# Editing a minibinder against heme oxygenase

The target is heme oxygenase from Bacteroidota: MISSIIKDATMPAHKKLEKQVILKLKAIRSNEDYSALLKNFNDYFDAVEKAIAPYINPEVLADYGQRRNSAYIKRDITELGGDPIPAASVEVPEIQNSLDAMAALYVMEGSIMGGKIIVQMLAKAGITKGVSFFSGYGEDTGRLWGTFIKALDRTGTNEEDEKRAVKIANDTFNCFAKVF

The starting minibinder is: MKKYTDEEKEKFLDAMIEGKPIDSLSKEDAKALFSQMIEKWNSEILLQFLKEYLEENGLKEKYEDAYNLVVDAQ

Predicted complex (target, then binder):
Amino acid sequence: MISSIIKDATMPAHKKLEKQVILKLKAIRSNEDYSALLKNFNDYFDAVEKAIAPYINPEVLADYGQRRNSAYIKRDITELGGDPIPAASVEVPEIQNSLDAMAALYVMEGSIMGGKIIVQMLAKAGITKGVSFFSGYGEDTGRLWGTFIKALDRTGTNEEDEKRAVKIANDTFNCFAKVF
Amino acid sequence: MKKYTDEEKEKFLDAMIEGKPIDSLSKEDAKALFSQMIEKWNSEILLQFLKEYLEENGLKEKYEDAYNLVVDAQ
């Protein structure tokens, strides 16, 4: 399945990104510190969402309109007293089709899986506001990840698709790391 | 080795996040749980959380094998 190949091939880039995020999270001491982290997320999520928008429709991912997006980040930043306007120029992979879009979404949706742990880390630091983005889908998180993975596995079926999706997913992780 | 369902792994993670103790598990069952959680999620955020959970709850020595699995996976 293409999703398993992506998971295995992107594991180093994923772990590297997560280690950077952990370091930022452990340095948070105020709402302002947290808002700055969310701005990095907003800059990237907003840019990726714009890049994939032409290639995602109900046939590709039926529930895309119901999924978490950068509007959640913008609301969280606003609640913390920050500026929700994203950066004007953010490097993202070149998205050329629905497979590329789904490979990029693999990275963006996968970031939700650690979200409830992140919310707990923030609460330990005394930060309880602006957590709608990392709260994700709550009890539905595993289910929505599963339906996403099934859609991804339908989008790419051959070795050429696998190579392309791995490249785009790795590039998505690597560009994400640059916003921190 | 005890086999945990995905639902059981999620319930244990939720309990640990809430600060609930897991110290009723045998050493073997805790090792199996952590091994299977690491395999399922394969996440540095999870690994860091599991490590800190054992340290903060005084369970590092009791569940030394599970702790070592986490450290080795980092």

All structures and binding outcomes here are computed predictions, not laboratory measurements.

## Mutant 1

Q: The template, meaning the best design so far, is initially the starting binder. How does it respond to Glu52Gly in helix 3 and Gln74Tyr at the C-terminus?

A: The mutant underperforms in silico and is set aside. Glycine cannot keep Glu52's salt bridge with target Lys26, and Tyr74 loses Gln74's faint contact with target Lys19. Binder Glu39 gains a backbone hydrogen bond to target Lys7. The lost bridge is a plausible cost, though neither edit is tested alone.

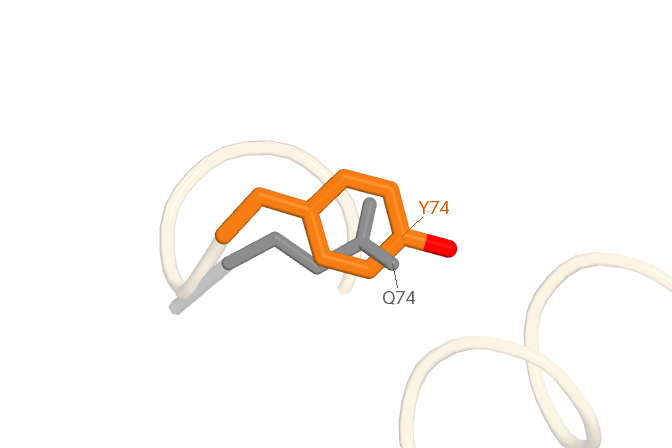
Close-up of Gln74Tyr, with no target residue near enough to draw; close-ups show old side chains in gray, new ones in orange and target residues in blue. In every panel, a dashed line is a polar contact in that particular model; the text follows the consensus of the predictions, so the two can differ.

## Mutant 2

Q: What follows from Ser43His, in the loop before helix 3, and Phe49Thr, within that helix?

A: The pair is computed to be strongly unfavorable. His43 rests against target Met113, giving up serine's hydrogen bond to target Glu18. Thr49 only grazes target Ile117, which the larger phenylalanine ring covers. Binder Ile45 shifts from target Glu18 toward Met121, and binder Glu56 loses its salt bridge with target Lys124. Polar and nonpolar losses may both contribute.

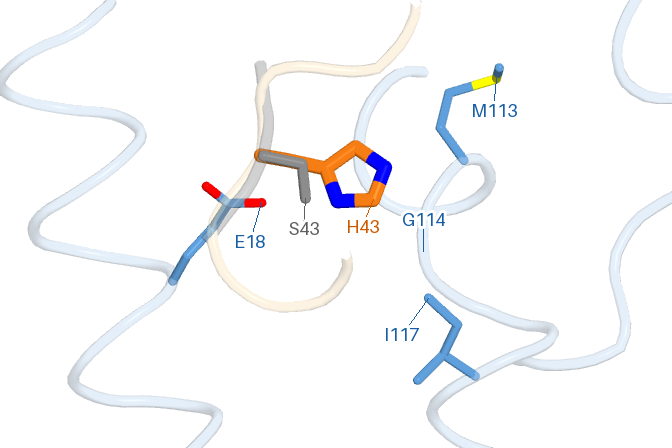
Ser43His with target Glu18, Met113, Gly114 and Ile117.

## Mutant 3

Q: What does Ile45Ser, early in helix 3, do?

A: It is predicted to destabilize the complex severely. Ile45 nestles among target Glu18, Ile22, Ile117 and Ile118. With serine, no reliable binding arrangement emerges, so new contacts cannot be described. A small polar side chain probably cannot fill this largely hydrophobic site.

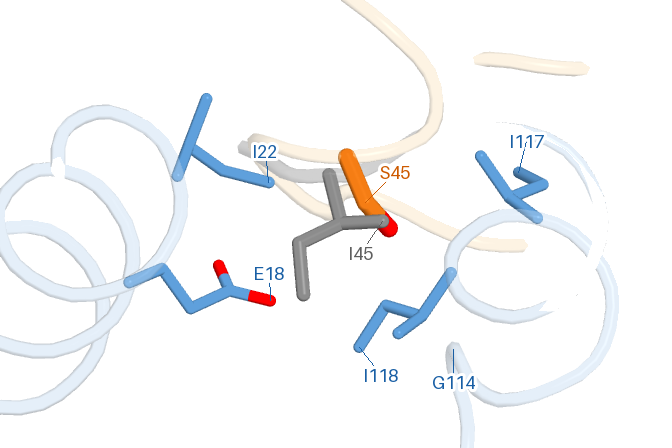
Ile45Ser with target Glu18, Ile22, Gly114, Ile117 and Ile118.

## Mutant 4

Q: How does Gln48Glu in helix 3 fare?

A: This mutant is predicted to bind more tightly. Gln48 lies against target Ile22. Glutamate keeps that contact and also meets target Lys26, forming a salt bridge. The two side chains are nearly the same shape, so the added negative charge is the likely benefit. Gln48Glu enters the template.

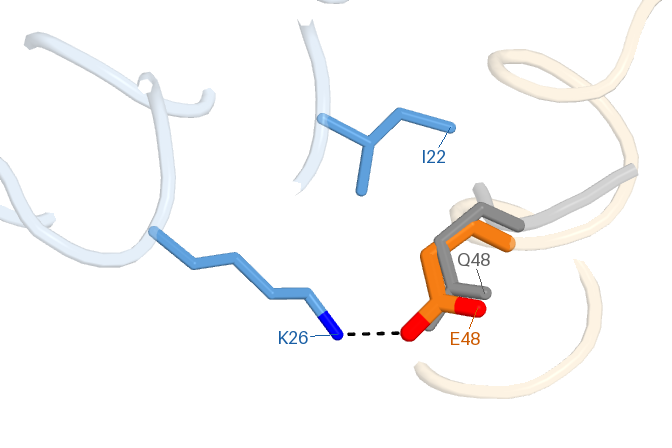
Gln48Glu with target Ile22 and Lys26.

## Mutant 5

Q: What happens with Ile45Thr in helix 3?

A: The edit is computed to be unfavorable. Thr45 still touches target Ile117 and forms a hydrogen bond to target Glu18, but it loses isoleucine's contacts with target Ile22 and Ile118. Threonine is branched like isoleucine, yet smaller and polar. As with serine, a hydroxyl seems a poor substitute for hydrophobic bulk, and Ile45 stays.

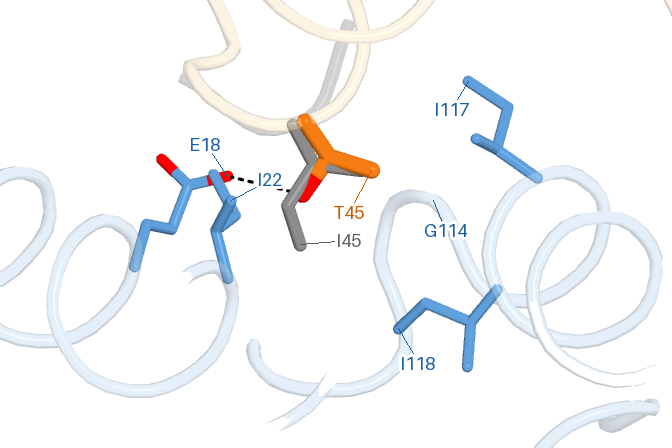
Ile45Thr with target Glu18, Ile22, Gly114, Ile117 and Ile118.

## Mutant 6

Q: How do Ser43Gly in the loop and Leu46Met in helix 3 compare with the template?

A: Together they are predicted to bind more weakly. Gly43 has no hydroxyl to bond with target Glu18. Met46 makes fuller contact with target Ile117 than leucine does, and binder Leu13 reaches target Lys116. However, binder Asn42 loses target Met11 and Lys15, and binder Glu44 loses its salt bridge with that same lysine. A more flexible loop could explain this, but the edits are not separated.

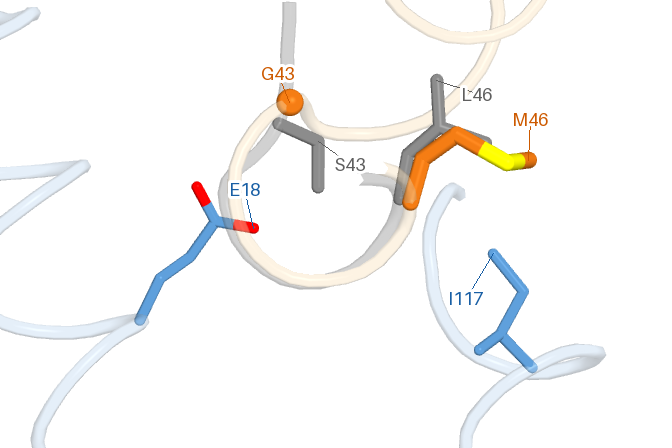
Ser43Gly and Leu46Met with target Glu18 and Ile117.

## Mutant 7

Q: What is the effect of Glu56Gln, late in helix 3?

A: The mutant underperforms the template in silico. A salt bridge with target Lys124 becomes a neutral hydrogen bond. Elsewhere, target Lys15 trades its hydrogen bond with binder Asn42 for a backbone hydrogen bond with binder Ala73. Since the edit preserves size, the result suggests that negative charge matters at position 56.

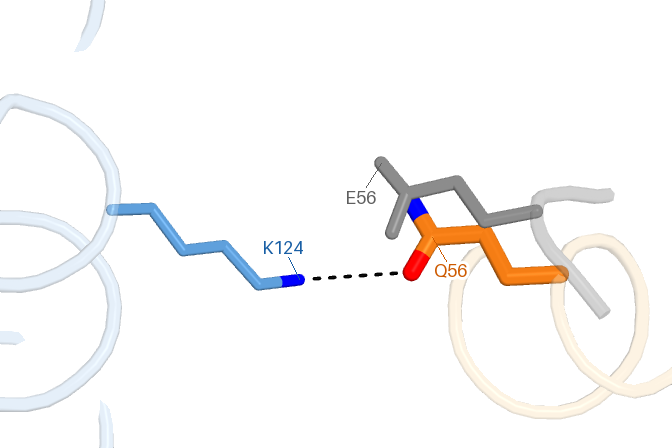
Glu56Gln with target Lys124.

## Mutant 8

Q: What comes of Glu44Gln and Glu48Asp, both in helix 3?

A: They are predicted to destabilize the complex. Gln44 keeps the backbone hydrogen bond to target Glu18 but loses the salt bridge with target Lys15 and the contact with Lys19. The shorter Asp48 still touches target Ile22 and pairs with Lys26, though it no longer lies along the lysine. Binder Asn42 and Ile45 also lose contacts, while binder Gln74 gains a backbone hydrogen bond to target Lys19. Lost charge, shorter reach or both could be responsible.

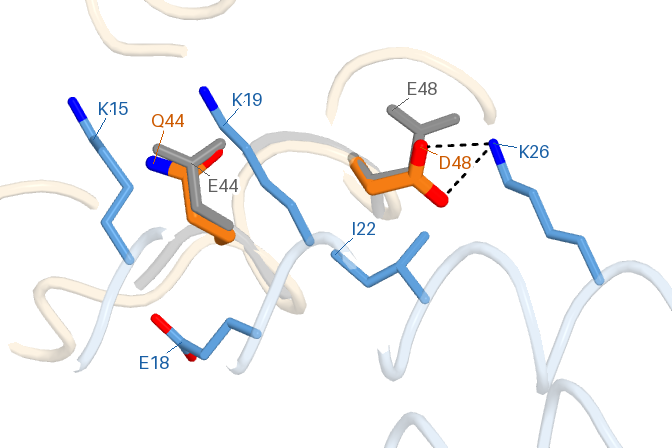
Glu44Gln and Glu48Asp with target Lys15, Glu18, Lys19, Ile22 and Lys26.

## Mutant 9

Q: How does the design respond to Glu10Leu in helix 1?

A: Predicted binding is about the same, and the template is retained. Glu10 forms a salt bridge with target Lys116, whereas leucine finds no lasting partner. That bridge appears dispensable, perhaps because binder Asp14 already pairs with the same lysine.

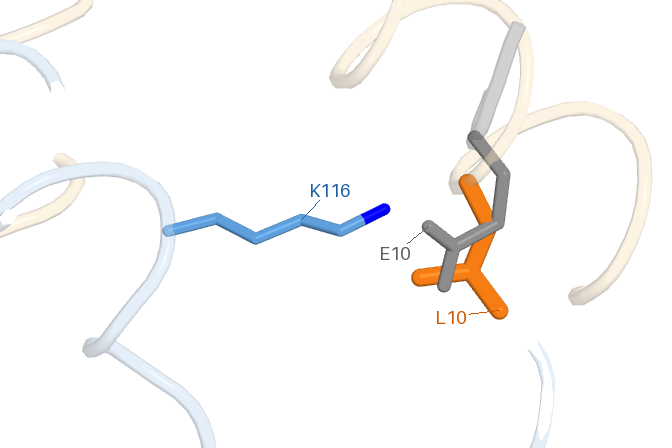
Glu10Leu with target Lys116.

## Mutant 10

Q: What do Asp14Gln and Ile17Gln do in helix 1?

A: The mutant is predicted to bind much more weakly. Gln14 loses aspartate's salt bridge with target Lys116. Gln17 still touches that lysine, but a backbone hydrogen bond to target Gln120 replaces isoleucine's snug contact there. Helix 1 seems to need the acid, the hydrophobic side chain or both.

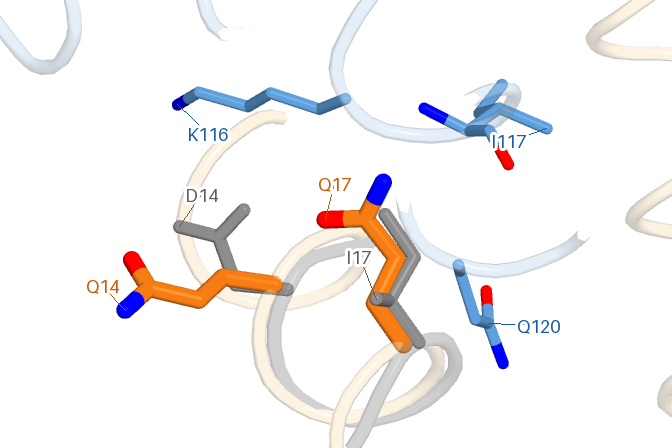
Asp14Gln and Ile17Gln with target Lys116, Ile117 and Gln120.

## Mutant 11

Q: What results from Ile45Ala and Glu48Met in helix 3?

A: This combination underperforms by a wide margin in silico. Ala45 reaches only target Ile117, leaving Glu18, Ile22 and Ile118 behind. Met48 lies beside target Lys26 but cannot form a salt bridge, and it loses target Ile22. Both edits remove features that earlier single edits suggest are valuable: bulk at 45 and charge at 48.

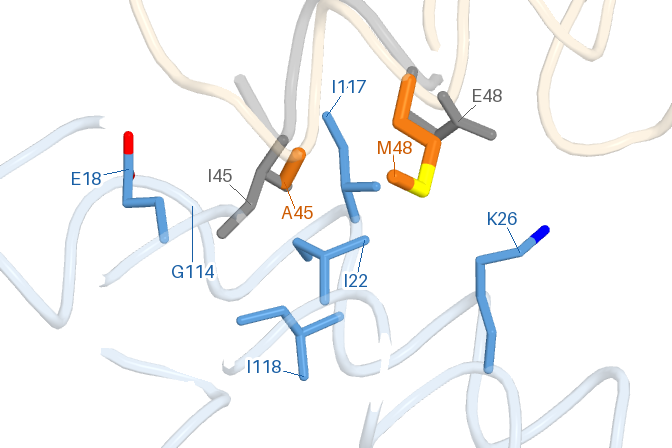
Ile45Ala and Glu48Met with target Glu18, Ile22, Lys26, Ile117 and Ile118.

## Mutant 12

Q: How does Gln36Asn in helix 2 fare alongside Glu52Asp in helix 3?

A: The pair is computed to be favorable, and both edits join the template. Position 36 has no persistent target contact before or after, and Asp52 keeps glutamate's salt bridge with target Lys26. The contacts do not explain the gain, and neither edit can be credited alone.

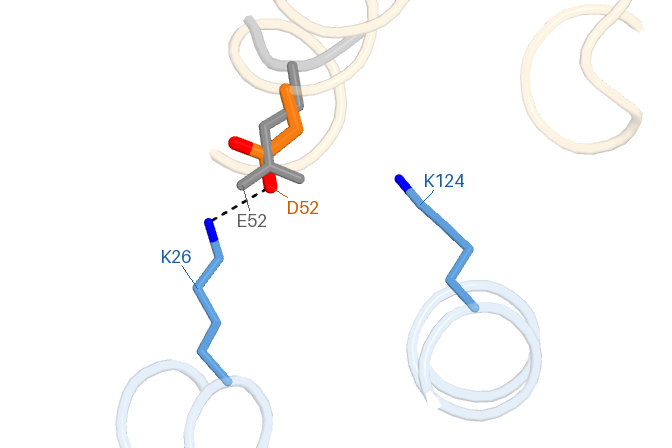
Glu52Asp with target Lys26 and Lys124.

## Mutant 13

Q: What happens when the loop before helix 3 takes Asn42Glu and Ser43Asp?

A: The complex is predicted to be greatly destabilized. Glu42 forms a salt bridge with target Lys7, giving up asparagine's contact with target Met11 and hydrogen bond to Lys15. Asp43 bonds to the backbone of target Gly114, but puts a negative charge beside target Glu18, serine's former partner. Binder Ile45 also loses that glutamate. Repulsion between the acids may be part of the cost.

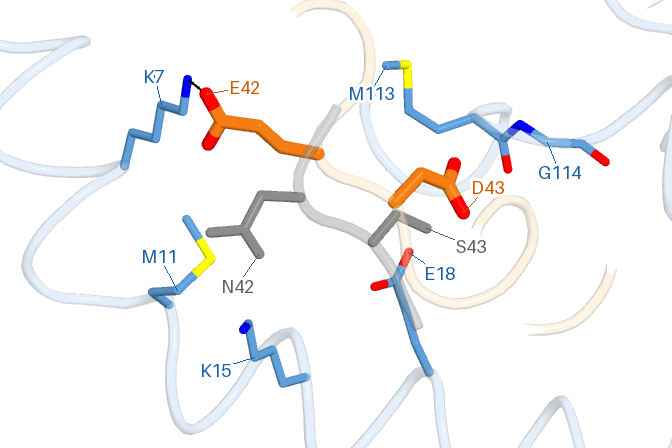
Asn42Glu and Ser43Asp with target Lys7, Met11, Lys15, Glu18 and Gly114.

## Mutant 14

Q: What is the outcome of Glu10Lys in helix 1 and Lys40Leu in helix 2?

A: The mutant outperforms in silico and becomes the template. Glu10 only brushes target Lys116 in the previous template. Lys10 sits near that like charge but forms a salt bridge with Glu139 in a target loop. Position 40 skims target Lys7 as either residue, though leucine removes a positive charge near it. Meanwhile, binder Trp41 settles against target Met113, Gly114 and Ile117. The new bridge and the aromatic contact could both help, but the edits' shares are unknown.

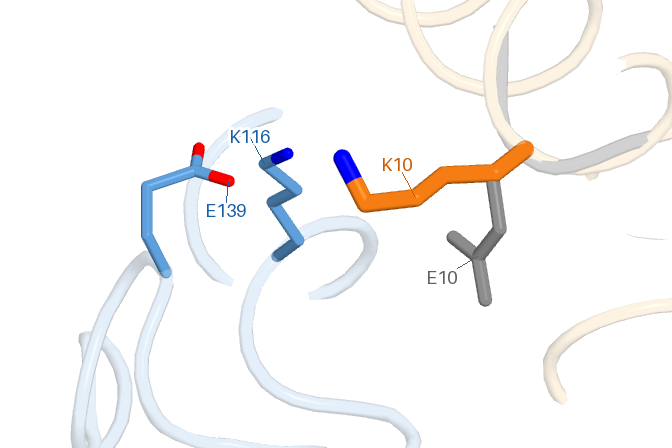
Glu10Lys with target Lys116 and Glu139.

## Mutant 15

Q: How does Ser43Asp in the loop fare with Glu44Met at the start of helix 3?

A: Binding is predicted to be far weaker. Asp43 again puts an acid against target Glu18 in place of serine's hydrogen bond. Met44 keeps glutamate's close contacts and backbone hydrogen bond, but not its salt bridge with target Lys15. Binder Trp41 also leaves its patch on the target. Both Asp43 mutants fall far behind, which is consistent with repulsion, although each carries another edit.

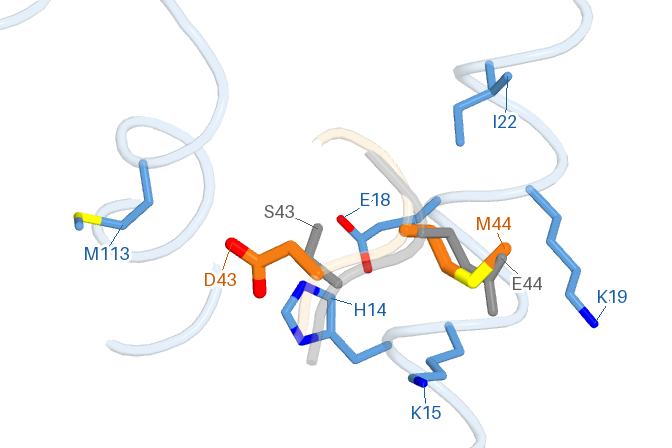
Ser43Asp and Glu44Met with target Lys15, Glu18, Lys19 and Met113.

## Mutant 16

Q: What does Leu46Val in helix 3 do?

A: It is computed to be highly unfavorable. Valine contacts target Ile117 more fully than leucine does, but the binder shifts position. Binder Trp41 moves from target Gly114 and Ile117 to Tyr106 and Trp145, binder Asn42 meets target Gly114, and binder Ile17 loses target Ile117. Leucine may help hold the binder's shape or seating. Neither valine here nor methionine earlier turns added contact into a predicted gain.

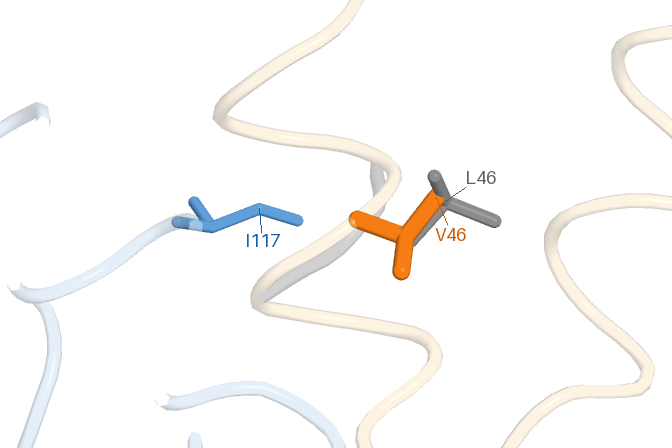
Leu46Val with target Ile117.

## Mutant 17

Q: What follows from Ser43Ile in the loop and Glu44Gln in helix 3?

A: The pair underperforms in silico, leaving the template unchanged. Ile43 leans on target Met113 and cannot hydrogen-bond to target Glu18. Gln44 keeps its neighbors but loses the salt bridge with target Lys15. Binder Trp41 loses target Met113 and Gly114, while binder Leu46 gains contact with target Ile117 and binder Lys10 moves away from target Lys116. The new nonpolar contacts apparently do not make up for the losses.

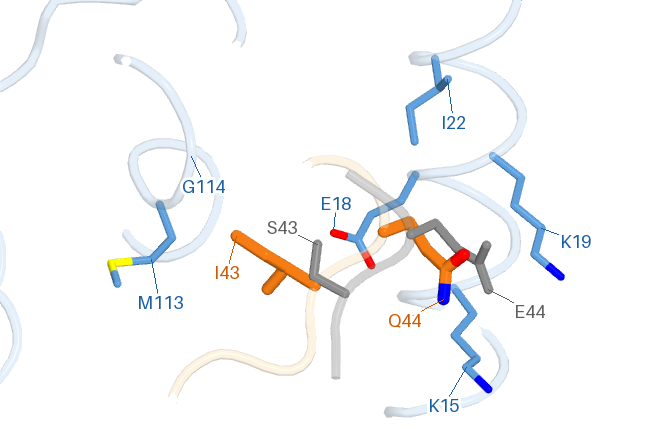
Ser43Ile and Glu44Gln with target Lys15, Glu18, Lys19 and Met113.

## The final design

The overall best is mutant 14, which carries Glu10Lys, Gln36Asn, Lys40Leu, Gln48Glu and Glu52Asp. It far outperforms the starting design in silico, and its interface is predicted with confidence.

Its sequence is: MKKYTDEEKKKFLDAMIEGKPIDSLSKEDAKALFSNMIELWNSEILLEFLKDYLEENGLKEKYEDAYNLVVDAQ

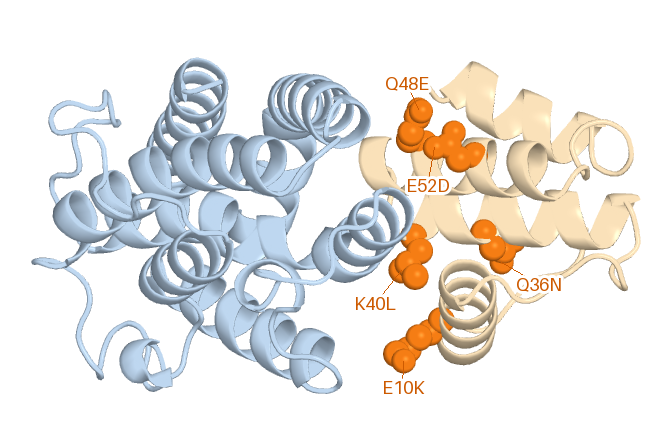
The whole final complex, with the target in pale blue, the binder in pale orange and side chains that differ from the start as orange spheres.

## What this target wants from a binder

The predictions favor a hydrophobic center bordered by acids. Binder Ile45 fills the site among target Ile22, Ile117 and Ile118, while binder Ile17, Trp41 and Phe49 also gather around target Ile117. Leucine is preferred at binder position 46 despite its slight direct contact.

Around this center, binder acids meet target lysines: Asp14 with Lys116, Glu44 with Lys15, Glu48 and Asp52 with Lys26, and Glu56 with Lys124. Single edits support the charges at 48 and 56, while evidence for the others comes from paired edits. Binder position 10 needs no acid, and lysine there can reach target Glu139.

In the binder's loop, the predictions favor small, neutral hydrogen-bonding residues: Asn42 facing target Lys15, and Ser43 facing target Glu18. Every mutant that replaces Ser43 falls behind, though always with a second edit.

The computed results argue against small or polar residues at binder position 45, valine at 46, an acid beside target Glu18, and neutralizing the acids of helix 3. A new contact is not enough to justify an edit if the surrounding contacts are lost.